Target: a rhodanese domain-containing protein from Campylobacter.

Target sequence (residues cited without a prefix): MRKILLLGAAAAMAFAEISTVQVSPEAIKNYEQIVDIRTPAEWMETGVIKGAKTITFNATDKEGFLNELKANVDLKKPVALICRSGRRSAAAAMMIDSPELNIINLDGGMGSLINQGYKTTPYQK

Starting antibody Fv (heavy chain H:, light chain L:, each numbered sequentially): VH: QVQLVQSGAEVKKPGASVKVSCKAFGYTSTKYFNHWVRQAPGQGLEWVGWIRLYRDMTNYAQKFQGRVTMTRDTSISTAYMELSRLRSDDTAVYYCARLLEYLLATGIWGQGTMVTVSS VL: DIQMTQSPSSVSASVGDRVTIACRASESVDGFLNWYQQRPGKAPQLLIYAASKLHSGVPSRFSGSGSGTDFTLTINSLQPEDFATYYCQQNILTPWTFGGGTKLEIK

Folding the sequences together gives this model.
């Protein structure tokens, strides 16, 4: 009976967004390049994942966001996006998606990650 | 610039299916989403779902799950929406539209296709 | 699903008036809020995206404001061609739901 529930959840994830991974302290270890797309206030409030790049996503400026990514990560490698809950990072992934990029949405966001016991690194401006 | 031209009006009986086409003219990129919005007579707008044109990925509103299928044929710049097991409350104008990725908003709309479901 | 509530459902106003239309989301949509204009018998057209940005070609008498759950469309100096129904739409979470619409009528 538990397999039916797991299959239902997996099917829902398969239809939701671009490549999407449920965030956890273990899952983030699989990603060399993590970008926290929240605001500076949010970074200061919670801290960030150790080693993550901090680039605020602005829905009105796709080109600016892409330019910041190019300057901070290797776009030929996987890039995982994280925000507070997964909503902004899913939207950003959809906006920038292309055949040449491997963008992963970390669903559940920093909220879920922290709730699972991840110890963040303080953000220093 | 880009225009979306939809197939003509359809009259269907309950239980039938309808397939609406949406052809893009002008320069288009396979990076766009094609999404569908319907409007019953005298009513507001209702989102049906989207299809990502170059990945063949879809997302449907829950109320249409199991009854709607969105497909595309990029060789002729055409997107399709098929709605099955039609009911009288499916009577609406069905709009296709494209999300301009840099706007994250629907900037290009087709003219609409009236689908009438009556017994 | 995120419910979008518009008010008023209709408004009558005169040419030259200032009109304000409200849109409230049942949960935060941050700034992922669009406004559309639909003239009678026509497809909707984008007015405002990202809560406050005017789409290309939209007259400056239109403006949008708000964030989170509460948003406003303002039309300054109403013109005869502004007779239409106006819809808000959130696009942070599928389904990308619309508000119920606000019909703007000239007195």

All structures and binding effects here, however plausible, were computed rather than measured.

H:N59→I — predicted call: worse. This CDR-H2 asparagine had made no lasting contact with the target, and the isoleucine variant could not be placed reliably, so the contacts left the loss unexplained. The starting design remained the incumbent.

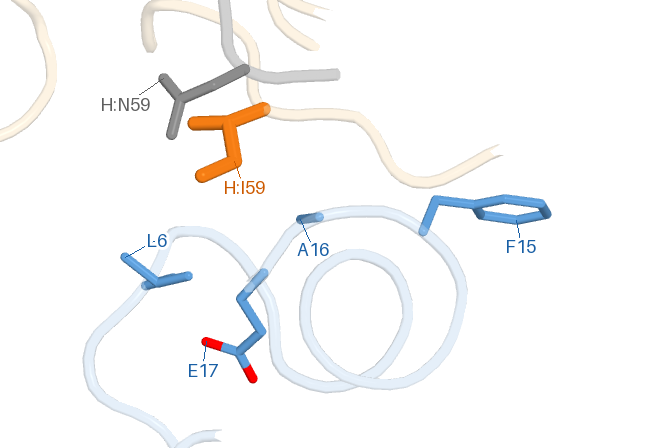
H:N59→I with target L6, F15, A16 and E17; in close-ups the old side chain is gray, the new one orange and the target's residues blue. The close-ups each come from a single predicted structure, whose polar contacts are dashed; the text follows the consensus of the predictions, so the two can differ.

The L:L93→Y variant — dropped; predicted to bind the target worse. In CDR-L3, the leucine had only grazed R87. No trustworthy pose emerged with tyrosine, whose larger ring may have been hard to fit beside that arginine.

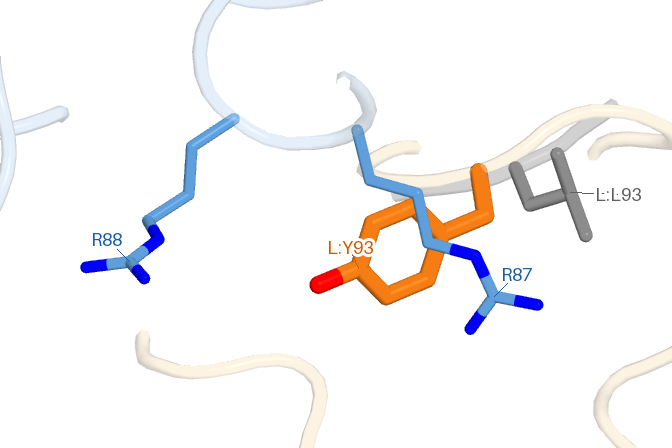
H and L chains aside, L:L93→Y is shown with target R87 and R88.

When H:R52→Y was introduced, what followed was far looser predicted binding. The CDR-H2 arginine had lain against D97, formed a salt bridge with it and hydrogen-bonded to the M94 backbone. The variant's binding geometry was uncertain, but a neutral tyrosine could not have supplied the charge pairing, a likely source of the loss. The arginine stayed.

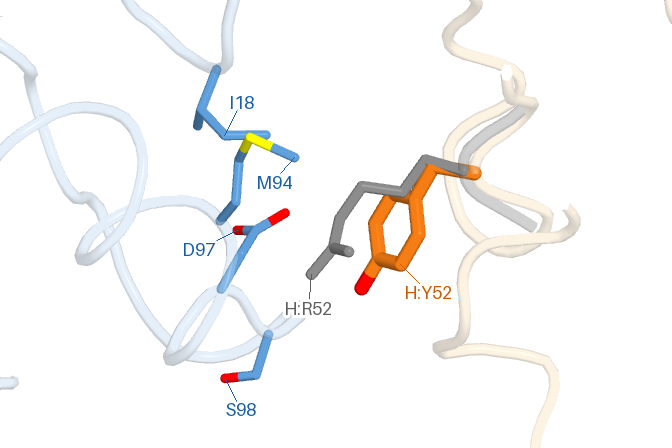
H:R52→Y, laid onto the earlier design's pose, with target I18, M94, D97 and S98.

With L:W96→F applied, modelled binding to the target was greatly reduced. The CDR-L3 tryptophan had rested on M94, offering a broad aromatic face to the flexible, sulfur-containing side chain. Phenylalanine gave no dependable pose, which suggested that a smaller ring was not enough here. The swap was discarded.

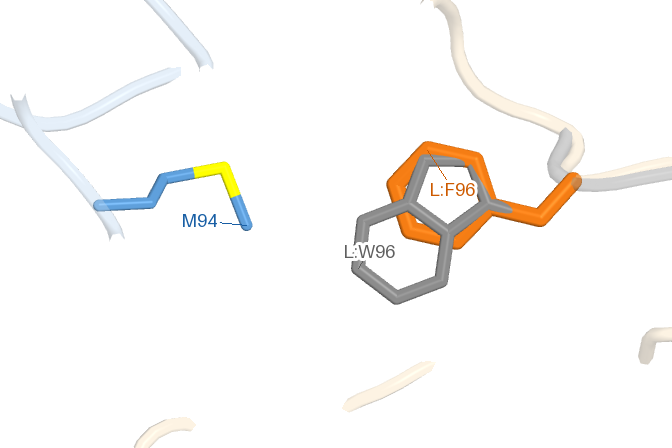
L:W96→F, overlaid on the earlier design's pose, with target M94.

Introduced into the incumbent, H:R52→W, H:M57→Y, H:Y102→V and L:K53→Q produced a large loss in predicted binding. Beforehand, H:R52 had held D97 and the M94 backbone, H:Y102 had leaned on K62, and L:K53 had met T60, while H:M57 had no regular partner. The new contacts could not be established. Removing the H:R52 charge was again a plausible cause, though the other swaps could have contributed. None was kept.

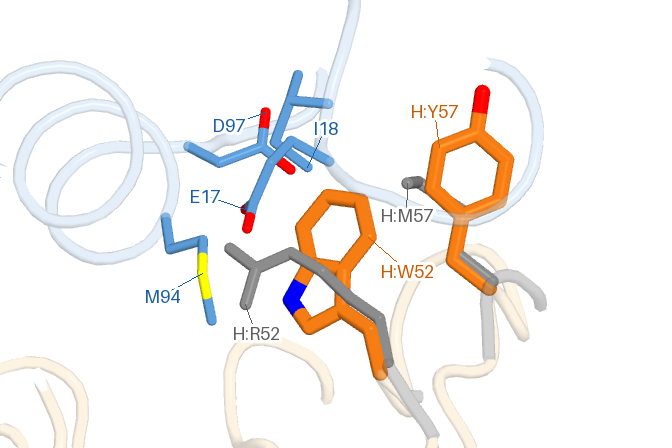
H:M57→Y and H:R52→W, laid onto the earlier design's pose, with target E17, I18, M94 and D97.

Per the calculation, L:N91→T appeared to boost binding greatly, and this variant became the incumbent. Neither asparagine nor threonine engaged the target consistently from this CDR-L3 position, and elsewhere the salt bridge from L:D30 to R88 disappeared. The contacts therefore did not account for the gain. The β-branched threonine may have helped shape the loop, but that remained conjecture.

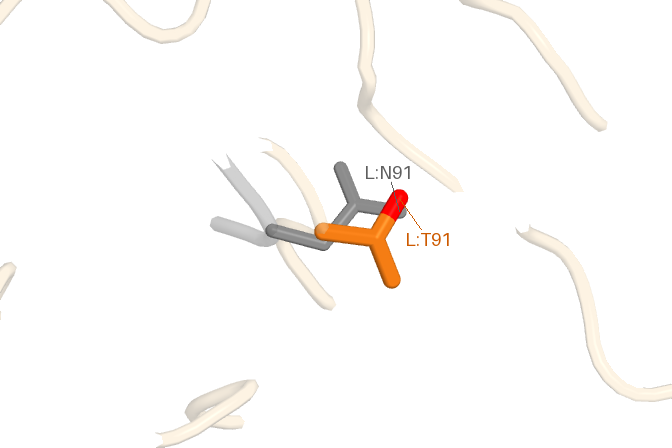
L:N91→T, with no target residue near enough to draw.

H:L104→Y — predicted call: far worse. The CDR-H3 leucine had nestled against A91 and M95, a nonpolar patch on a target helix. The tyrosine variant found no convincing placement; its longer, rigid, hydroxyl-tipped side chain probably fitted that patch poorly. Leucine was retained.

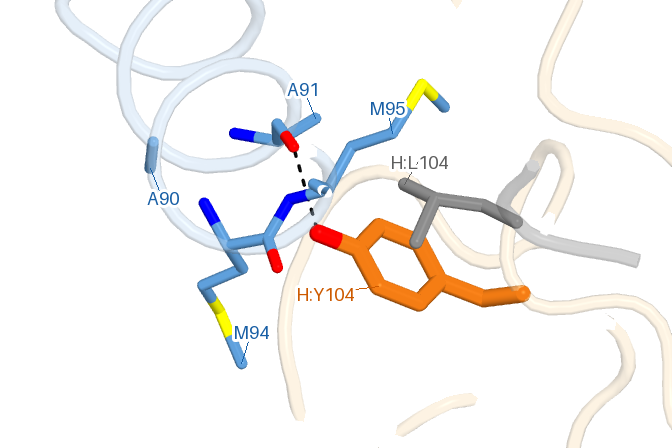
H:L104→Y with target A90, A91, M94 and M95.

The H:Y54→R variant — a keeper; predicted to bind the target better. In the incumbent, this CDR-H2 tyrosine had sat against P99 alone. Arginine reached A16, S98 and P99, formed a salt bridge with D97 and hydrogen-bonded to the S98 backbone. A long, positive side chain seemed well matched to this loop's carboxylate and accessible backbone. Elsewhere, L:D30 gained a salt bridge with R87.

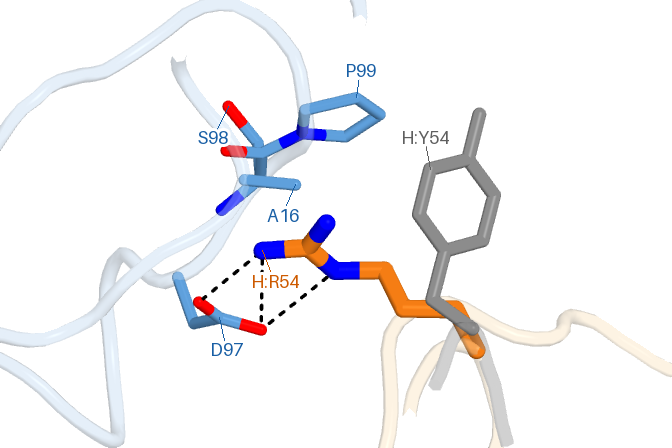
H:Y54→R with target A16, D97, S98 and P99.

When H:E101→D and H:Y102→G went in together, the result was tighter predicted binding, and both were carried forward. In CDR-H3, H:E101 had lacked a stable target contact, while H:Y102 had lain along K62. Afterwards H:D101 just brushed K62, H:G102 skimmed K62 and M95, and the L:D30 bridge to R87 was gone. Removing the ring may have let the loop settle with its acid nearer the lysine, but contacts this light explained little, and neither swap was tested alone.

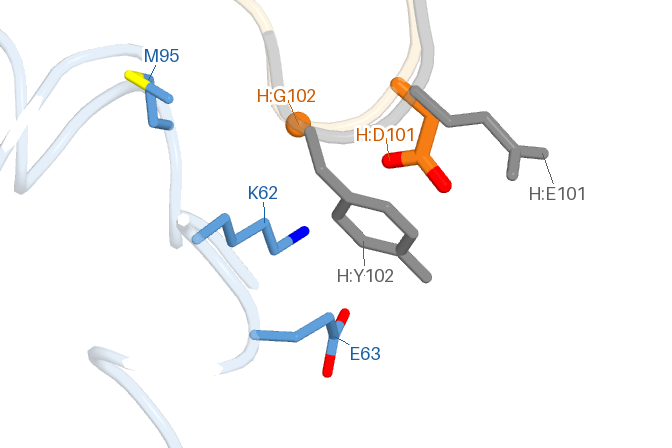
H:Y102→G and H:E101→D with target K62, E63 and M95.

With H:R54→Y, H:M57→D, H:L103→S and L:K53→I applied, expected binding was enhanced, and all four entered the incumbent. H:R54 had been pairing with D97, touching P99 and hydrogen-bonding to the A16 backbone. The returning tyrosine spread across D97, S98 and P99, with hydrogen bonds to D97 and the S98 backbone. H:D57 gave up the methionine's contact with I18, H:S103 grazed only M95 where leucine had also grazed A59, and L:I53 sat on T60 as lysine had.

Elsewhere, H:Y32 gained contact with S98, and H:R52 lost a salt bridge to E17. The heavy chain seemed to trade contacts near the target's N-terminus for a closer fit on the D97–P99 loop. No single swap could be credited, particularly as arginine had outranked tyrosine at H:54 when changed alone.

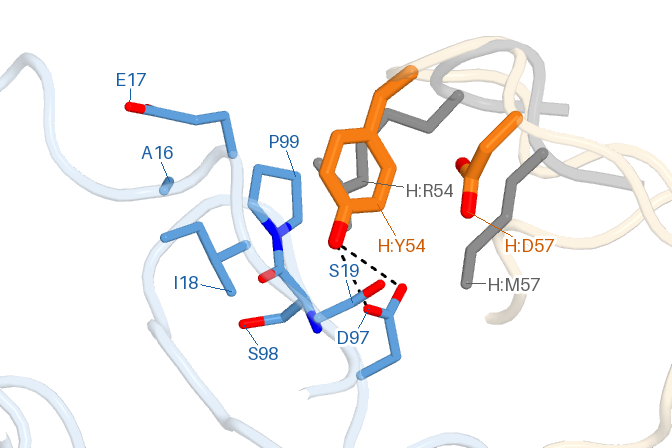
H:R54→Y and H:M57→D with target A16–S19 and D97–P99.

Introduced into the incumbent, H:Y32→R produced no net change in computed binding. The CDR-H1 tyrosine had covered S98 and P99, whereas arginine made only glancing contact with D97 and S98. Either the ring's packing mattered little, or a positive charge near D97 made up for it. The incumbent stood.

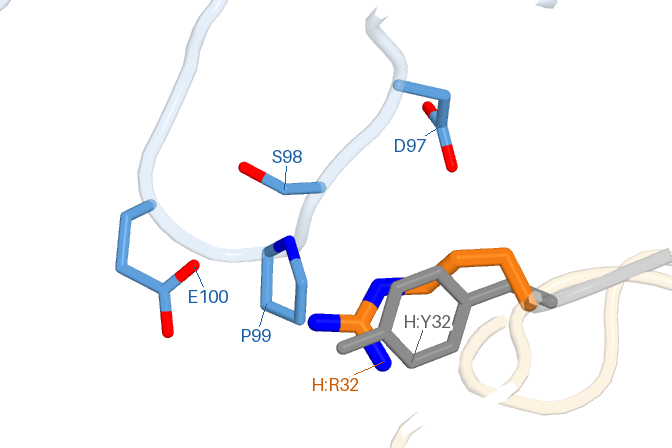
H:Y32→R with target D97, S98, P99 and E100.

Per the prediction, H:Y32→H, H:L99→V, H:S103→Y and H:L104→R appeared to compromise binding severely. H:H32 lost the tyrosine's hold on S98 and P99, and H:V99 lost the leucine's faint touch on M94. H:Y103 reached T60, where serine had only brushed M95. H:R104 still met A91 and M94 but, unlike leucine, missed M95.

The binder also shifted on the target, losing the contacts of H:F33 with D97 and L:I92 with R88, along with the H:Y54 hydrogen bond to the S98 backbone. A charge placed on the nonpolar helical patch was a reasonable suspect, in keeping with the earlier sensitivity of H:104, but it was not isolated. The set was rejected.

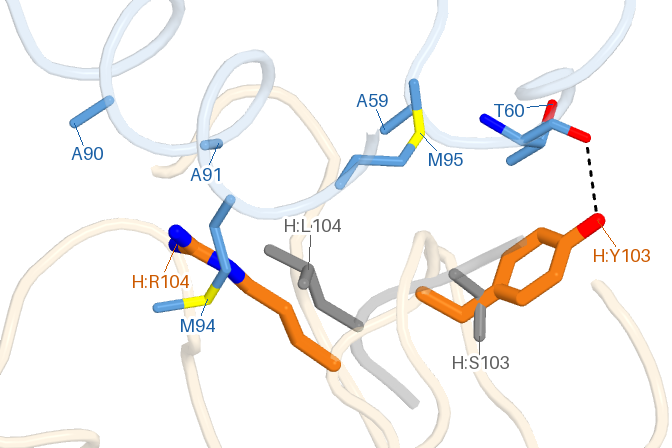
H:L104→R and H:S103→Y with target A59, T60, A90, A91, M94 and M95.

H:Y32→R with H:D101→E — predicted call: no real difference. Arginine exchanged the ring's packing on S98 and P99 for hydrogen bonds to the backbones of M95 and D97, but came close to the similarly charged K62. Glutamate preserved the K62 salt bridge that H:D101 had by then formed, while approaching the acidic E63. Attraction and repulsion may have roughly cancelled, and neither swap was adopted.

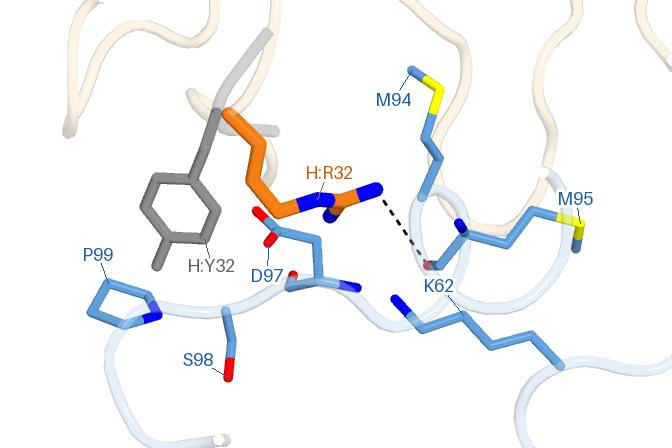
H:Y32→R with target K62, M94, M95 and D97–P99.

The variant with H:K31→D, H:Y32→R, L:K53's replacement L:I53→R, and L:L93→D — no predicted gain, no predicted loss. H:D31 lost the lysine's marginal contacts with M94 and M95. In place of the tyrosine's packing on S98 and P99, H:R32 lay against D97 and S98, salt-bridged D97 and hydrogen-bonded to the M95 and D97 backbones, again near the like charge of K62.

L:R53 kept the T60 contact and added a hydrogen bond to its backbone, while L:D93 kept the R87 contact and added a salt bridge. L:I2 also reached R87, and L:D30 paired with R88. The cost of stripping water from these charges, together with repulsion from K62, may have offset the new bonds. The incumbent was unchanged.

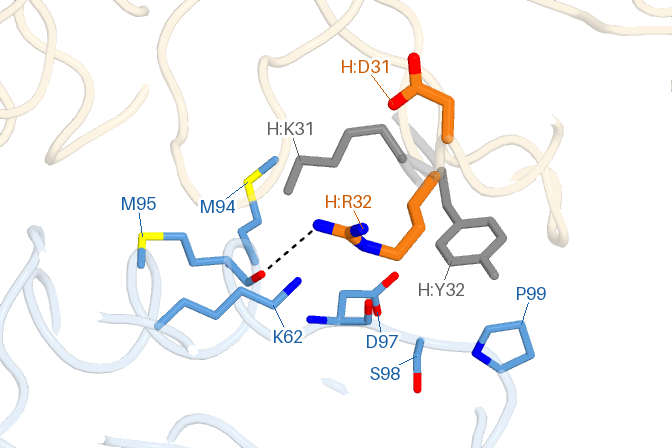
H:Y32→R and H:K31→D with target K62, M94, M95 and D97–P99.

The best design overall was that incumbent: VH: QVQLVQSGAEVKKPGASVKVSCKAFGYTSTKYFNHWVRQAPGQGLEWVGWIRLYRDDTNYAQKFQGRVTMTRDTSISTAYMELSRLRSDDTAVYYCARLLDGSLATGIWGQGTMVTVSS VL: DIQMTQSPSSVSASVGDRVTIACRASESVDGFLNWYQQRPGKAPQLLIYAASILHSGVPSRFSGSGSGTDFTLTINSLQPEDFATYYCQQTILTPWTFGGGTKLEIK

It differed from the start by H:M57→D, H:E101→D, H:Y102→G, H:L103→S, L:K53→I and L:N91→T. Its predicted binding was far better, and its interface was modelled with confidence.

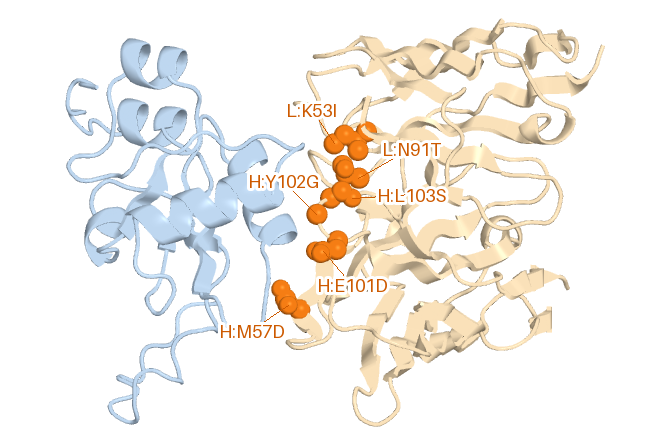
The whole final complex, with the target pale blue, the binder pale orange and the side chains that differ from the start as orange spheres.

Against this target, the predictions favored a nonpolar center ringed by matching charges. The helical patch of A91, M94 and M95 took leucine at H:104 and the aromatic rings of H:F33, H:W50, L:F32 and L:W96. The D97–P99 loop called for arginine at H:52 and, at H:54, a side chain able both to pack and to hydrogen-bond, either tyrosine or arginine depending on its neighbors. At the rim, the acids H:D101 and L:E27 paired with K62 and R87, while L:I92 and L:L93 lay along R87 and L:I53 met T60. Threonine was strongly favored over asparagine at L:91 despite making no steady contact, and H:D101 and H:G102 were favored as a pair.

The predictions argued against aromatic replacements for H:R52, a smaller ring at L:96, tyrosine or probably arginine at H:104, tyrosine at L:93 and isoleucine at H:59. Extra polar bonds at the rim brought no net benefit in variants that also put like charges close together.